User: The target is an Lrp/AsnC family transcriptional regulator from Myxococcia, possibly just one domain of it.

Target sequence: MAQRSYVLAGIEGSPDRADLARLVEQLLAIDDVAFAEPLVGQFDMLITLDTQKPLETVVKRLAEVKPLCNLVPLKANPVPPRERMHRNIEKIPLKP

Starting nanobody, numbered sequentially along the chain: EVQLVESGGGLVQAGGSLRLSCVASGITVSDSNLAWYRQPPGNERDWVATIFESIIVYADSVKGRFTVSRDNAKNTLYLQMNSLEPEDTATYYCWDLFSNIWGQGTLVTVSS

Computed backbone of the complex, before any changes:
């Protein structure tokens, strides 16, 4: 039923560590968000969702959170264990 | 090889409309995580919208004015732009997440 879902996001501006901590707290306050992790790379935040709501509804809510941008929703691809899961993580591209 | 080719840009007066196309090869548009970005003159590339399966999400600045759609038979992604403003002036790009391939872009100029 529920498929694991994620949102990759960018962050506008140049937030310092305190700004990032405050943004993480803001994201975790959203009921549908299970985890929020700042990243180094093409995207600045990985948001893990735990929700029964339609993914589109949750993604639209996240789009209202300043300074998030570059929102890319993802769903887990349930494939047989082995190379596929590891390689998919490695193929997440650097920032555009 | 993945290729994305944008078209449909041009000069339009404020309040006008344009529809951009992004013709894809090497990927299937219906199965892909795709996005529209734009680069205003002298500025960095800005996110416009993302489409993945039935999910479409827009940047606040374009919500209600721009609509993303696709034609799976033509393997083409569209961006319908209505109520255009001078600040929408930019080169518009489509982008595929998996391949990290960008199109060459299509220029939209909105005059007052």
């Amino acid at each position: 039923m529920a498929q694991r879902s994620y949102v990759l996001a960018g962050i506008e501006g140049s937030p310092d560590r305190a700004d990032l901590a405050r943004l993480v707290e803001q994201l975790l306050a959203i009921d549908d968000v299970a985890f929020a992790e700042p990243l180094v790379g093409q995207f600045d935040m990985l948001i893990t969702l735990d929700t029964q709501k339609p993914l589109e509804t949750v993604v639209k809510r996240l789009a209202e959170v300043k300074p998030l941008c570059n929102l890319v929703p993802l769903k887990a691809n349930p494939v047989p264990p082995r190379e596929r899961m590891h390689r998919n993580i490695e193929k997440i591209p650097l920032k555009p | 090889e993945v290729q994305l080719v944008e078209s449909g840009g041009g000069l339009v007066q404020a309040g006008g409309s344009l529809r951009l196309s992004c013709v894809a090869s090497g990927i299937t548009v219906s199965d892909s995580n795709l996005a529209w970005y734009r680069q205003p003159p002298g500025n960095e590339r800005d996110w416009v919208a993302t489409i993945f399966e039935s999910i479409i999400v827009y940047a606040d600045s374009v919500k209600g004015r721009f609509t993303v759609s696709r034609d799976n038979a033509k393997n083409t992604l569209y961006l319908q732009m209505n109520s255009l403003e001078p600040e929408d002036t930019a080169t518009y790009y489509c982008w595929d997440l998996f391949s990290n391939i960008w199109g060459q872009g299509t220029l939209v100029t909105v005059s007052s």

Reply: All structures and effects on binding here are a model's predictions, presumably reasonable guesses, and none is measured.

User: Does L97F weaken or strengthen binding to the target?

Reply: It greatly strengthens predicted binding. In the binder's CDR3, L97 only grazes the target's F43, V72 and L74, whereas F97 packs against them and L8 too. The ring probably fills a hydrophobic patch that leucine leaves underfilled. The binder's F52 loses contact with the target's K75, but this variant becomes the running best.

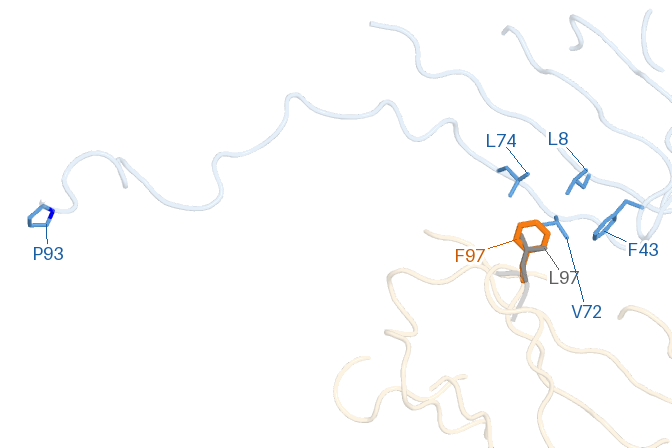
L97F beside the target's L8, F43, V72 and L74, with the old side chain gray, the new one orange and target residues blue. In every panel, a dashed line is a polar contact in that particular model; the text goes by what most predictions agree on, which may be fewer bonds.

User: Does the F52Y+S54D+V57I variant bind more tightly than the running best?

Reply: No, predicted binding is weaker. Among these CDR2 mutations, Y52 keeps the target's P73 but loses L74, while I57 adds L71 and P73 to valine's contact with V59. Position 54 skims the target's E56 either way, so aspartate may bring charge repulsion. Their effects can't be separated.

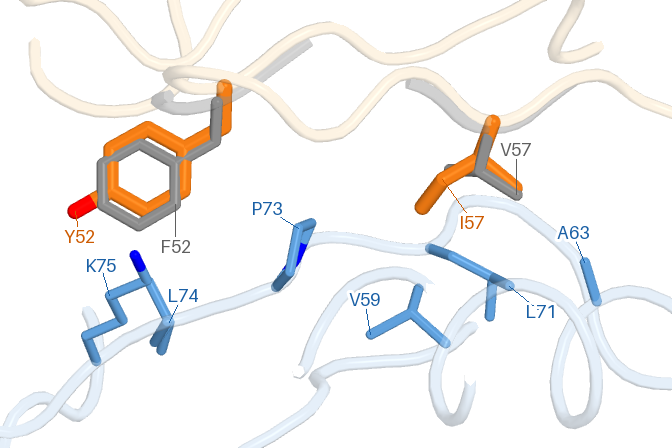
V57I and F52Y near the target's V59, L71, P73 and L74.

User: After T50K+I55P, does the binder attach better than before?

Reply: No, it is predicted to attach far less well, with no reliable placement. In the running best's CDR2, T50 hydrogen-bonds to the target's L71 backbone, and I55 rests against the target's L55, E56, V59 and P73. Lysine may be too long for its space, or proline may distort the loop.

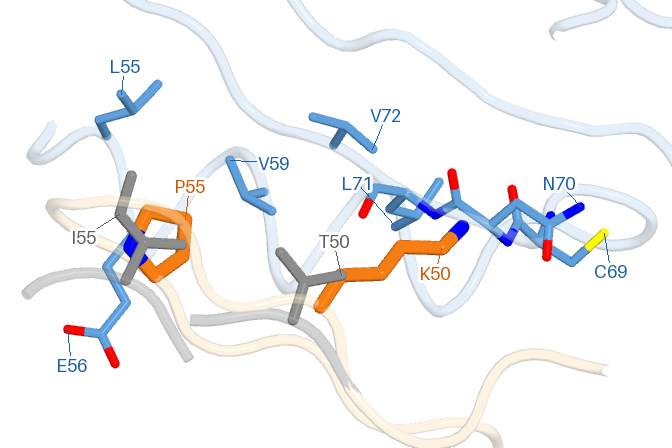
T50K and I55P overlaid on the earlier pose, near the target's L55, V59 and L71.

User: Does I56K+F98E weaken or strengthen binding?

Reply: Neither; predicted binding holds steady. The binder's position 56, in CDR2, only brushes the target's E56 and K60 with either side chain, and 98, in CDR3, makes no lasting contact. The binder's W95 gains packing on the target's V72, but the running best stays.

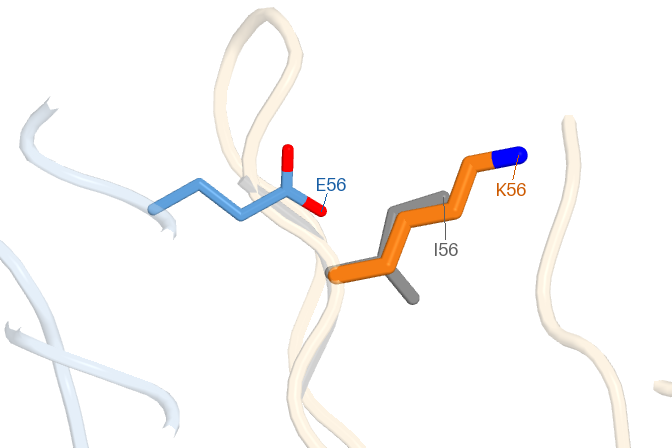
I56K beside the target's E56.

User: Is V57L a tighter binder than the running best?

Reply: No, it is weaker in the prediction. The binder's V57 sits against the target's V59, and leucine also reaches K60, L71 and P73. The extra contact brings no benefit, as in the variant carrying isoleucine here, which suggests that a larger side chain crowds this spot.

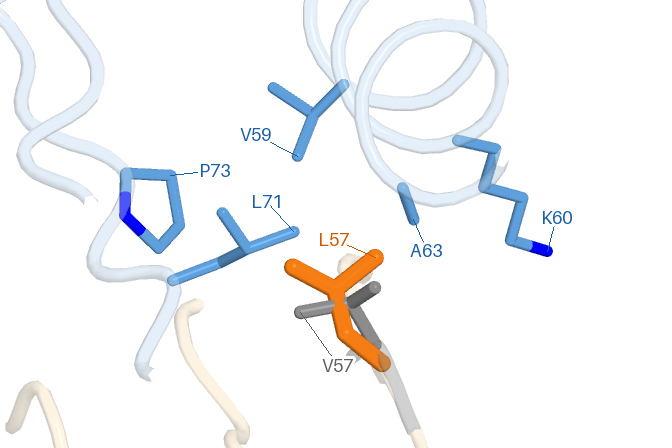
V57L among the target's V59, K60, L71 and P73.

User: Does the binder attach better after F52H+I55V+N100S?

Reply: No, modelled attachment is much poorer, and the pose becomes uncertain. Beforehand, F52 lies on the target's P73 and L74, I55 meets the surface around V59, and N100 in CDR3 just reaches Q42. Polar histidine may suit that nonpolar stretch poorly, though no mutation is isolated.

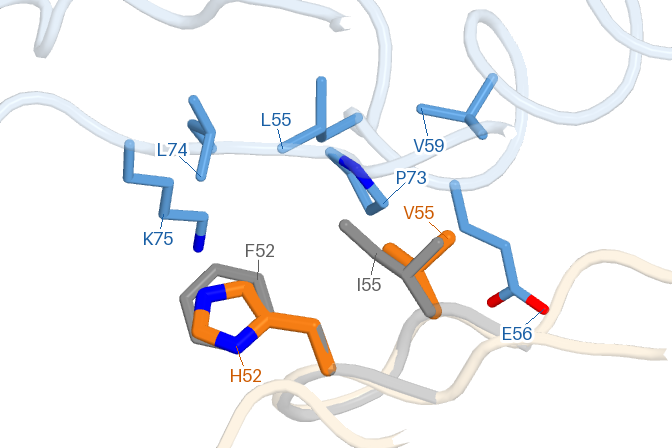
I55V and F52H overlaid on the earlier pose, near the target's V59, P73 and L74.

User: Does N33L+F52I+I55V strengthen or weaken binding?

Reply: It sharply weakens predicted binding, leaving no trustworthy pose. N33 in CDR1 hydrogen-bonds to the target's P73 backbone, which leucine's side chain cannot do. Position 52 also loses its flat ring and 55 shrinks, so several losses could contribute.

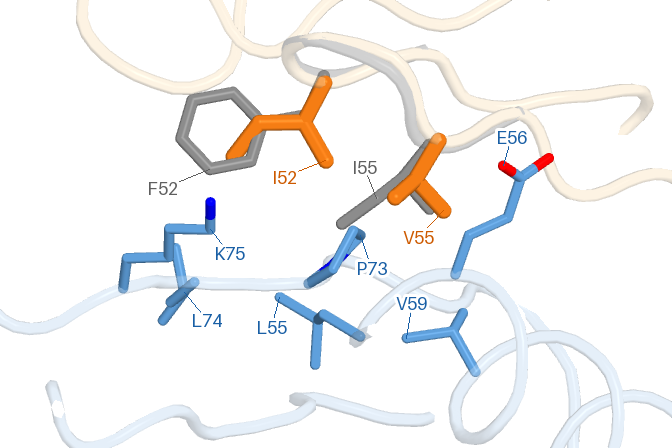
I55V and F52I overlaid on the earlier pose, near the target's V59, P73 and L74.

User: Does S30K+I56K+Y58V bind more tightly than the running best?

Reply: Yes, it is predicted to bind more tightly and becomes the running best. Where I56 only brushed the target, K56 forms a backbone hydrogen bond to the target's E56, and T50 gains packing on P73. Position 30 in CDR1 makes no stable contact, and 58 in CDR2 still grazes the target's A63. CDR2 may settle better, but I56K gave no gain alongside F98E, so it can't take sole credit.

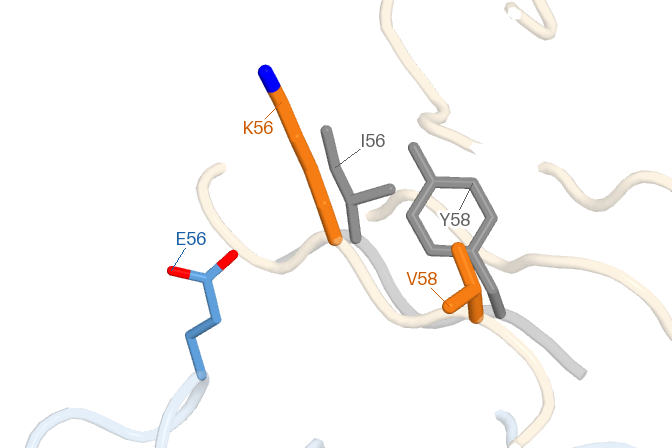
I56K and Y58V, with the target's E56.

User: With I55V alone, does the binder attach better?

Reply: No, predicted attachment is about as before, so the running best stays. Valine meets the same target residues as isoleucine: L55, E56, V59 and P73. The extra carbon seems dispensable, which points to the other mutations in the earlier combinations containing I55V.

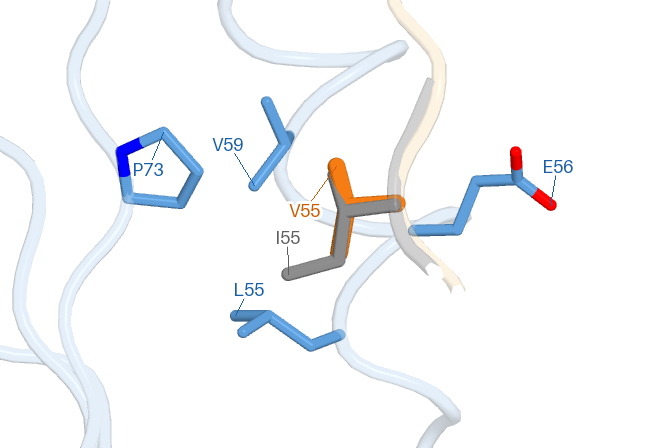
I55V against the target's L55, E56, V59 and P73.

User: Does T50W+F52Q weaken or strengthen binding?

Reply: It weakens computed binding severely, and no dependable pose emerges. Tryptophan removes the hydroxyl at T50, the likely source of the bond to the target's L71 backbone, and adds considerable bulk. Glutamine replaces the ring lying on the target's P73 with a polar group. Either could disrupt the fit.

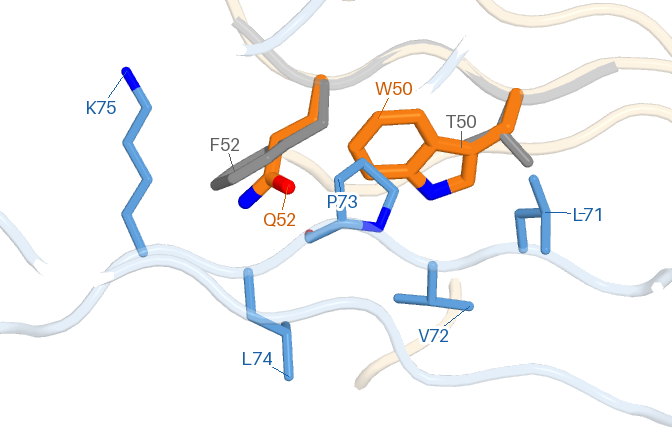
T50W and F52Q overlaid on the earlier pose, along the target's L71 to K75.

User: Does F97L bind more tightly than the running best?

Reply: No, predicted binding is far weaker. Of the target's L8, F43, V72 and L74, leucine holds only V72, and the binder's T50 loses its packing on P73. Reversing the first round supports the idea that this patch needs the ring's broad surface.

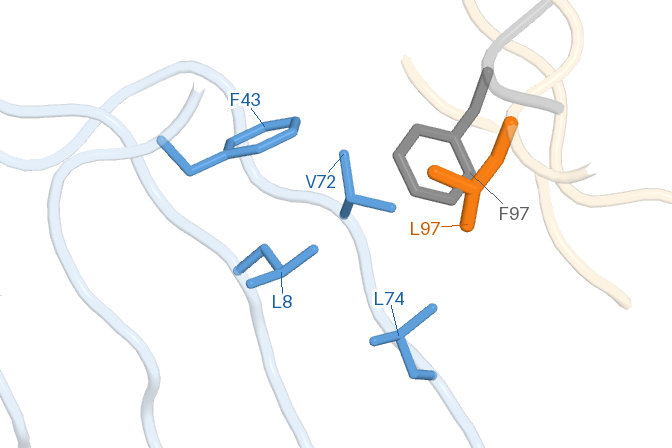
F97L beside the target's L8, F43, V72 and L74.

User: After F52W+F97Y, does the binder attach better?

Reply: No, it is expected to attach less well. W52 extends from the target's P73 to L74 and K75, and W95 gains V72. However, Y97 loses the target's F43, and the binder's E53 stops packing against K75. The tyrosine hydroxyl may fit the hydrophobic patch badly, or tryptophan may displace its neighbor.

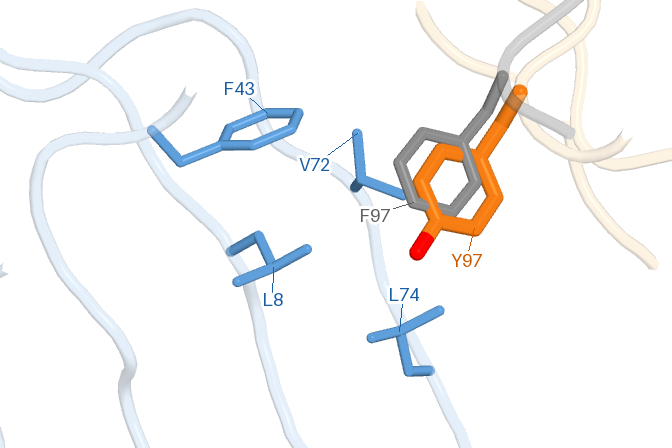
F97Y beside the target's L8, F43, V72 and L74.

User: Does T50I+K56R strengthen or weaken binding?

Reply: The model has it weakening binding greatly, with no credible placement. Isoleucine branches like threonine but has no hydroxyl to offer the target's L71 backbone. Arginine keeps the positive charge near the target's E56, so I suspect position 50, although it is not changed alone.

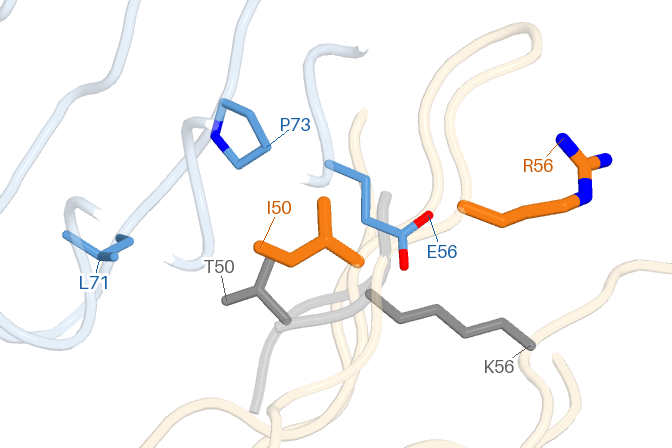
T50I and K56R near the target's E56, L71 and P73.

User: Does V29I bind more tightly than the running best?

Reply: No, predicted binding is essentially unchanged. Neither side chain at this CDR1 position makes sustained contact with the target, so the extra carbon presumably has little to act on. The running best stays.

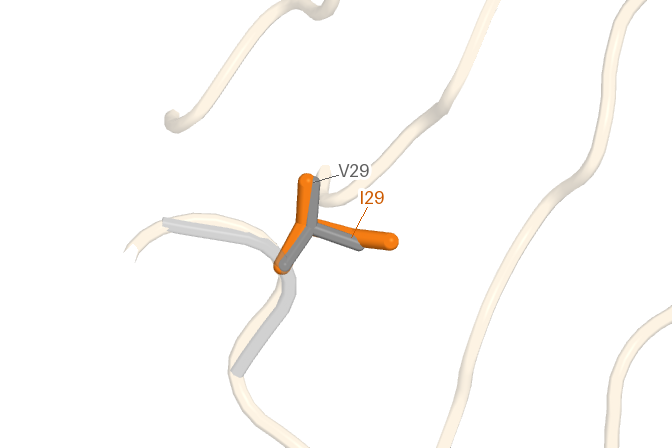
V29I with the old binder overlaid on the new pose, and no target residue close enough to draw.

User: Does the binder attach better after S54N+V57K+W95D?

Reply: No, predicted attachment is far worse, and the pose is unresolved. V57 had packed against the target's V59 and K60, so lysine there could be crowded or repelled. W95D puts a charge where CDR3 lightly met the target's Q42, F43 and V72, while S54 only skimmed E56. The cause can't be narrowed to one mutation.

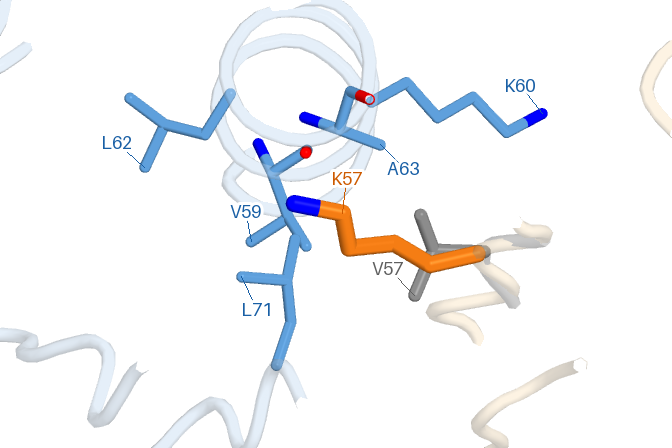
V57K overlaid on the earlier pose, near the target's V59, K60 and L71.

User: Does E53Y weaken or strengthen binding?

Reply: It weakens predicted binding drastically, leaving no convincing pose. E53 in CDR2 both lies against the target's K75 and forms a salt bridge with it. Tyrosine cannot supply the negative charge, so this single mutation suggests that the pairing is an important anchor.

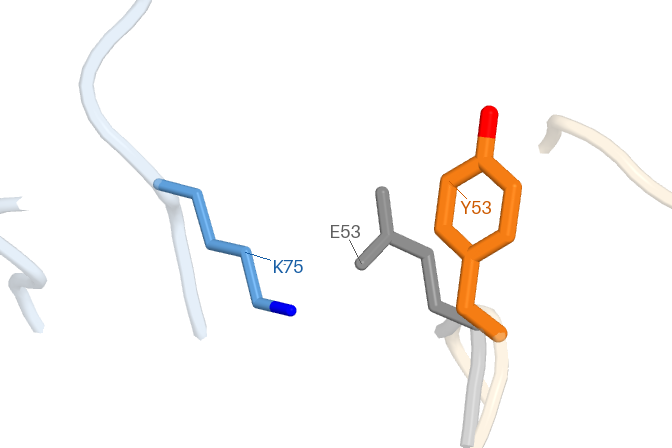
E53Y overlaid on the earlier pose, beside the target's K75.

User: Does I55V+N100Q bind more tightly than the running best?

Reply: Yes, modelled binding is tighter, and both mutations carry forward. V55 keeps isoleucine's contacts, while Q100 hydrogen-bonds to the target's Q42, which asparagine hardly reached. Since I55V alone was neutral in the same background, the gain probably comes from glutamine's extra length.

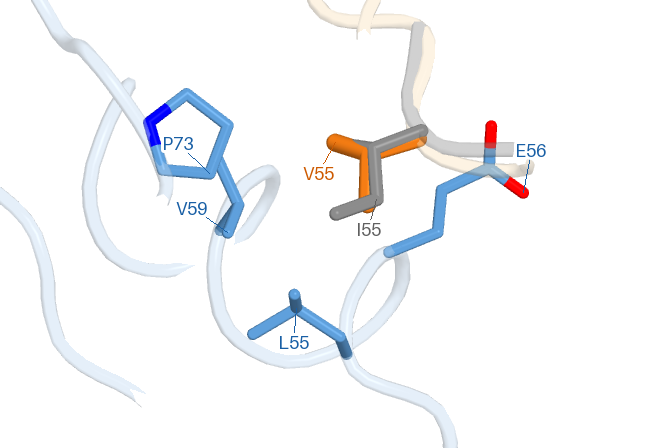
I55V against the target's L55, E56, V59 and P73.

User: After K56H, does the binder attach better?

Reply: No, the prediction is about as before. Histidine keeps the backbone hydrogen bond to the target's E56 and adds another bond to that residue. Losing lysine's charge may offset this, but the contacts don't settle it. K56 stays.

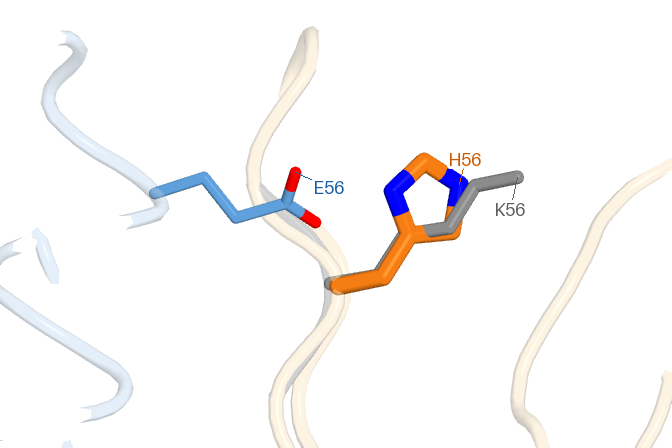
K56H beside the target's E56.

User: Does E53D+V55L strengthen or weaken binding?

Reply: It weakens predicted binding by a wide margin. D53 keeps the salt bridge to the target's K75 but loses the packing against it. The binder's new leucine meets the same residues as valine, the target's L55, E56, V59 and P73. Aspartate may be too short, or leucine the wrong shape; the pair doesn't reveal which.

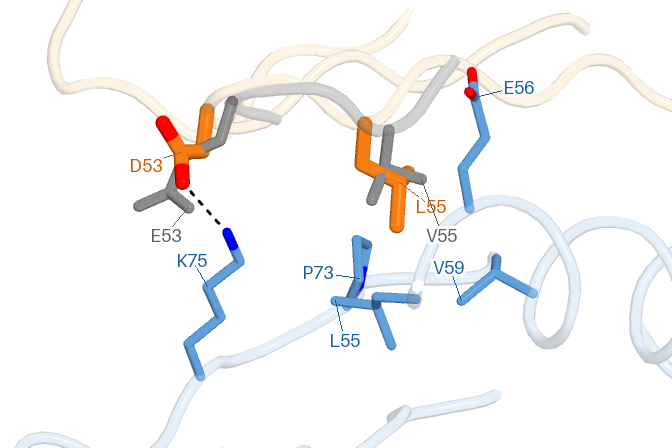
V55L and E53D near the target's L55, V59, P73 and K75.

User: Which design is best overall?

Reply: The one carrying S30K+I55V+I56K+Y58V+L97F+N100Q, which is predicted to bind far better than the start, with a confidently modelled interface.

Final sequence: EVQLVESGGGLVQAGGSLRLSCVASGITVKDSNLAWYRQPPGNERDWVATIFESVKVVADSVKGRFTVSRDNAKNTLYLQMNSLEPEDTATYYCWDFFSQIWGQGTLVTVSS

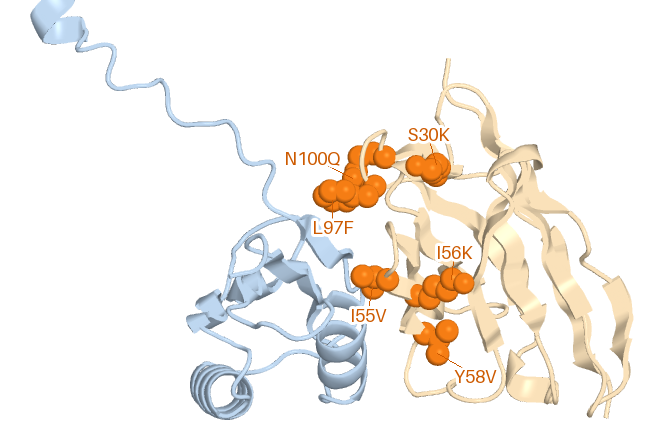
The final complex, with the target pale blue, the binder pale orange and side chains that differ from the start as orange spheres.

User: What does this target want from a binder?

Reply: Most clearly, the predictions favor phenylalanine at binder position 97, covering the target's L8, F43, V72 and L74, and glutamate at 53, paired with its K75. Along the target's L71 to L74, they favor keeping the small hydrogen-bonding N33 and T50 and the ring of F52, though these were only changed in combinations.

Near the target's V59, they favor compact, branched side chains: valine or isoleucine at 55 and valine at 57. Glutamine at 100 reaches the target's Q42, and lysine or histidine serves at 56. In the framework, left unmutated, the binder's W47 covers the target's C69 to L71, Y37 hydrogen-bonds to N70, and K63 pairs with E64.

The predictions argue against shrinking 97 to leucine, enlarging 57 or removing the charge at 53. Combinations that replace T50 or F52 also fare worse, and touching more of the target does not in itself improve predicted binding.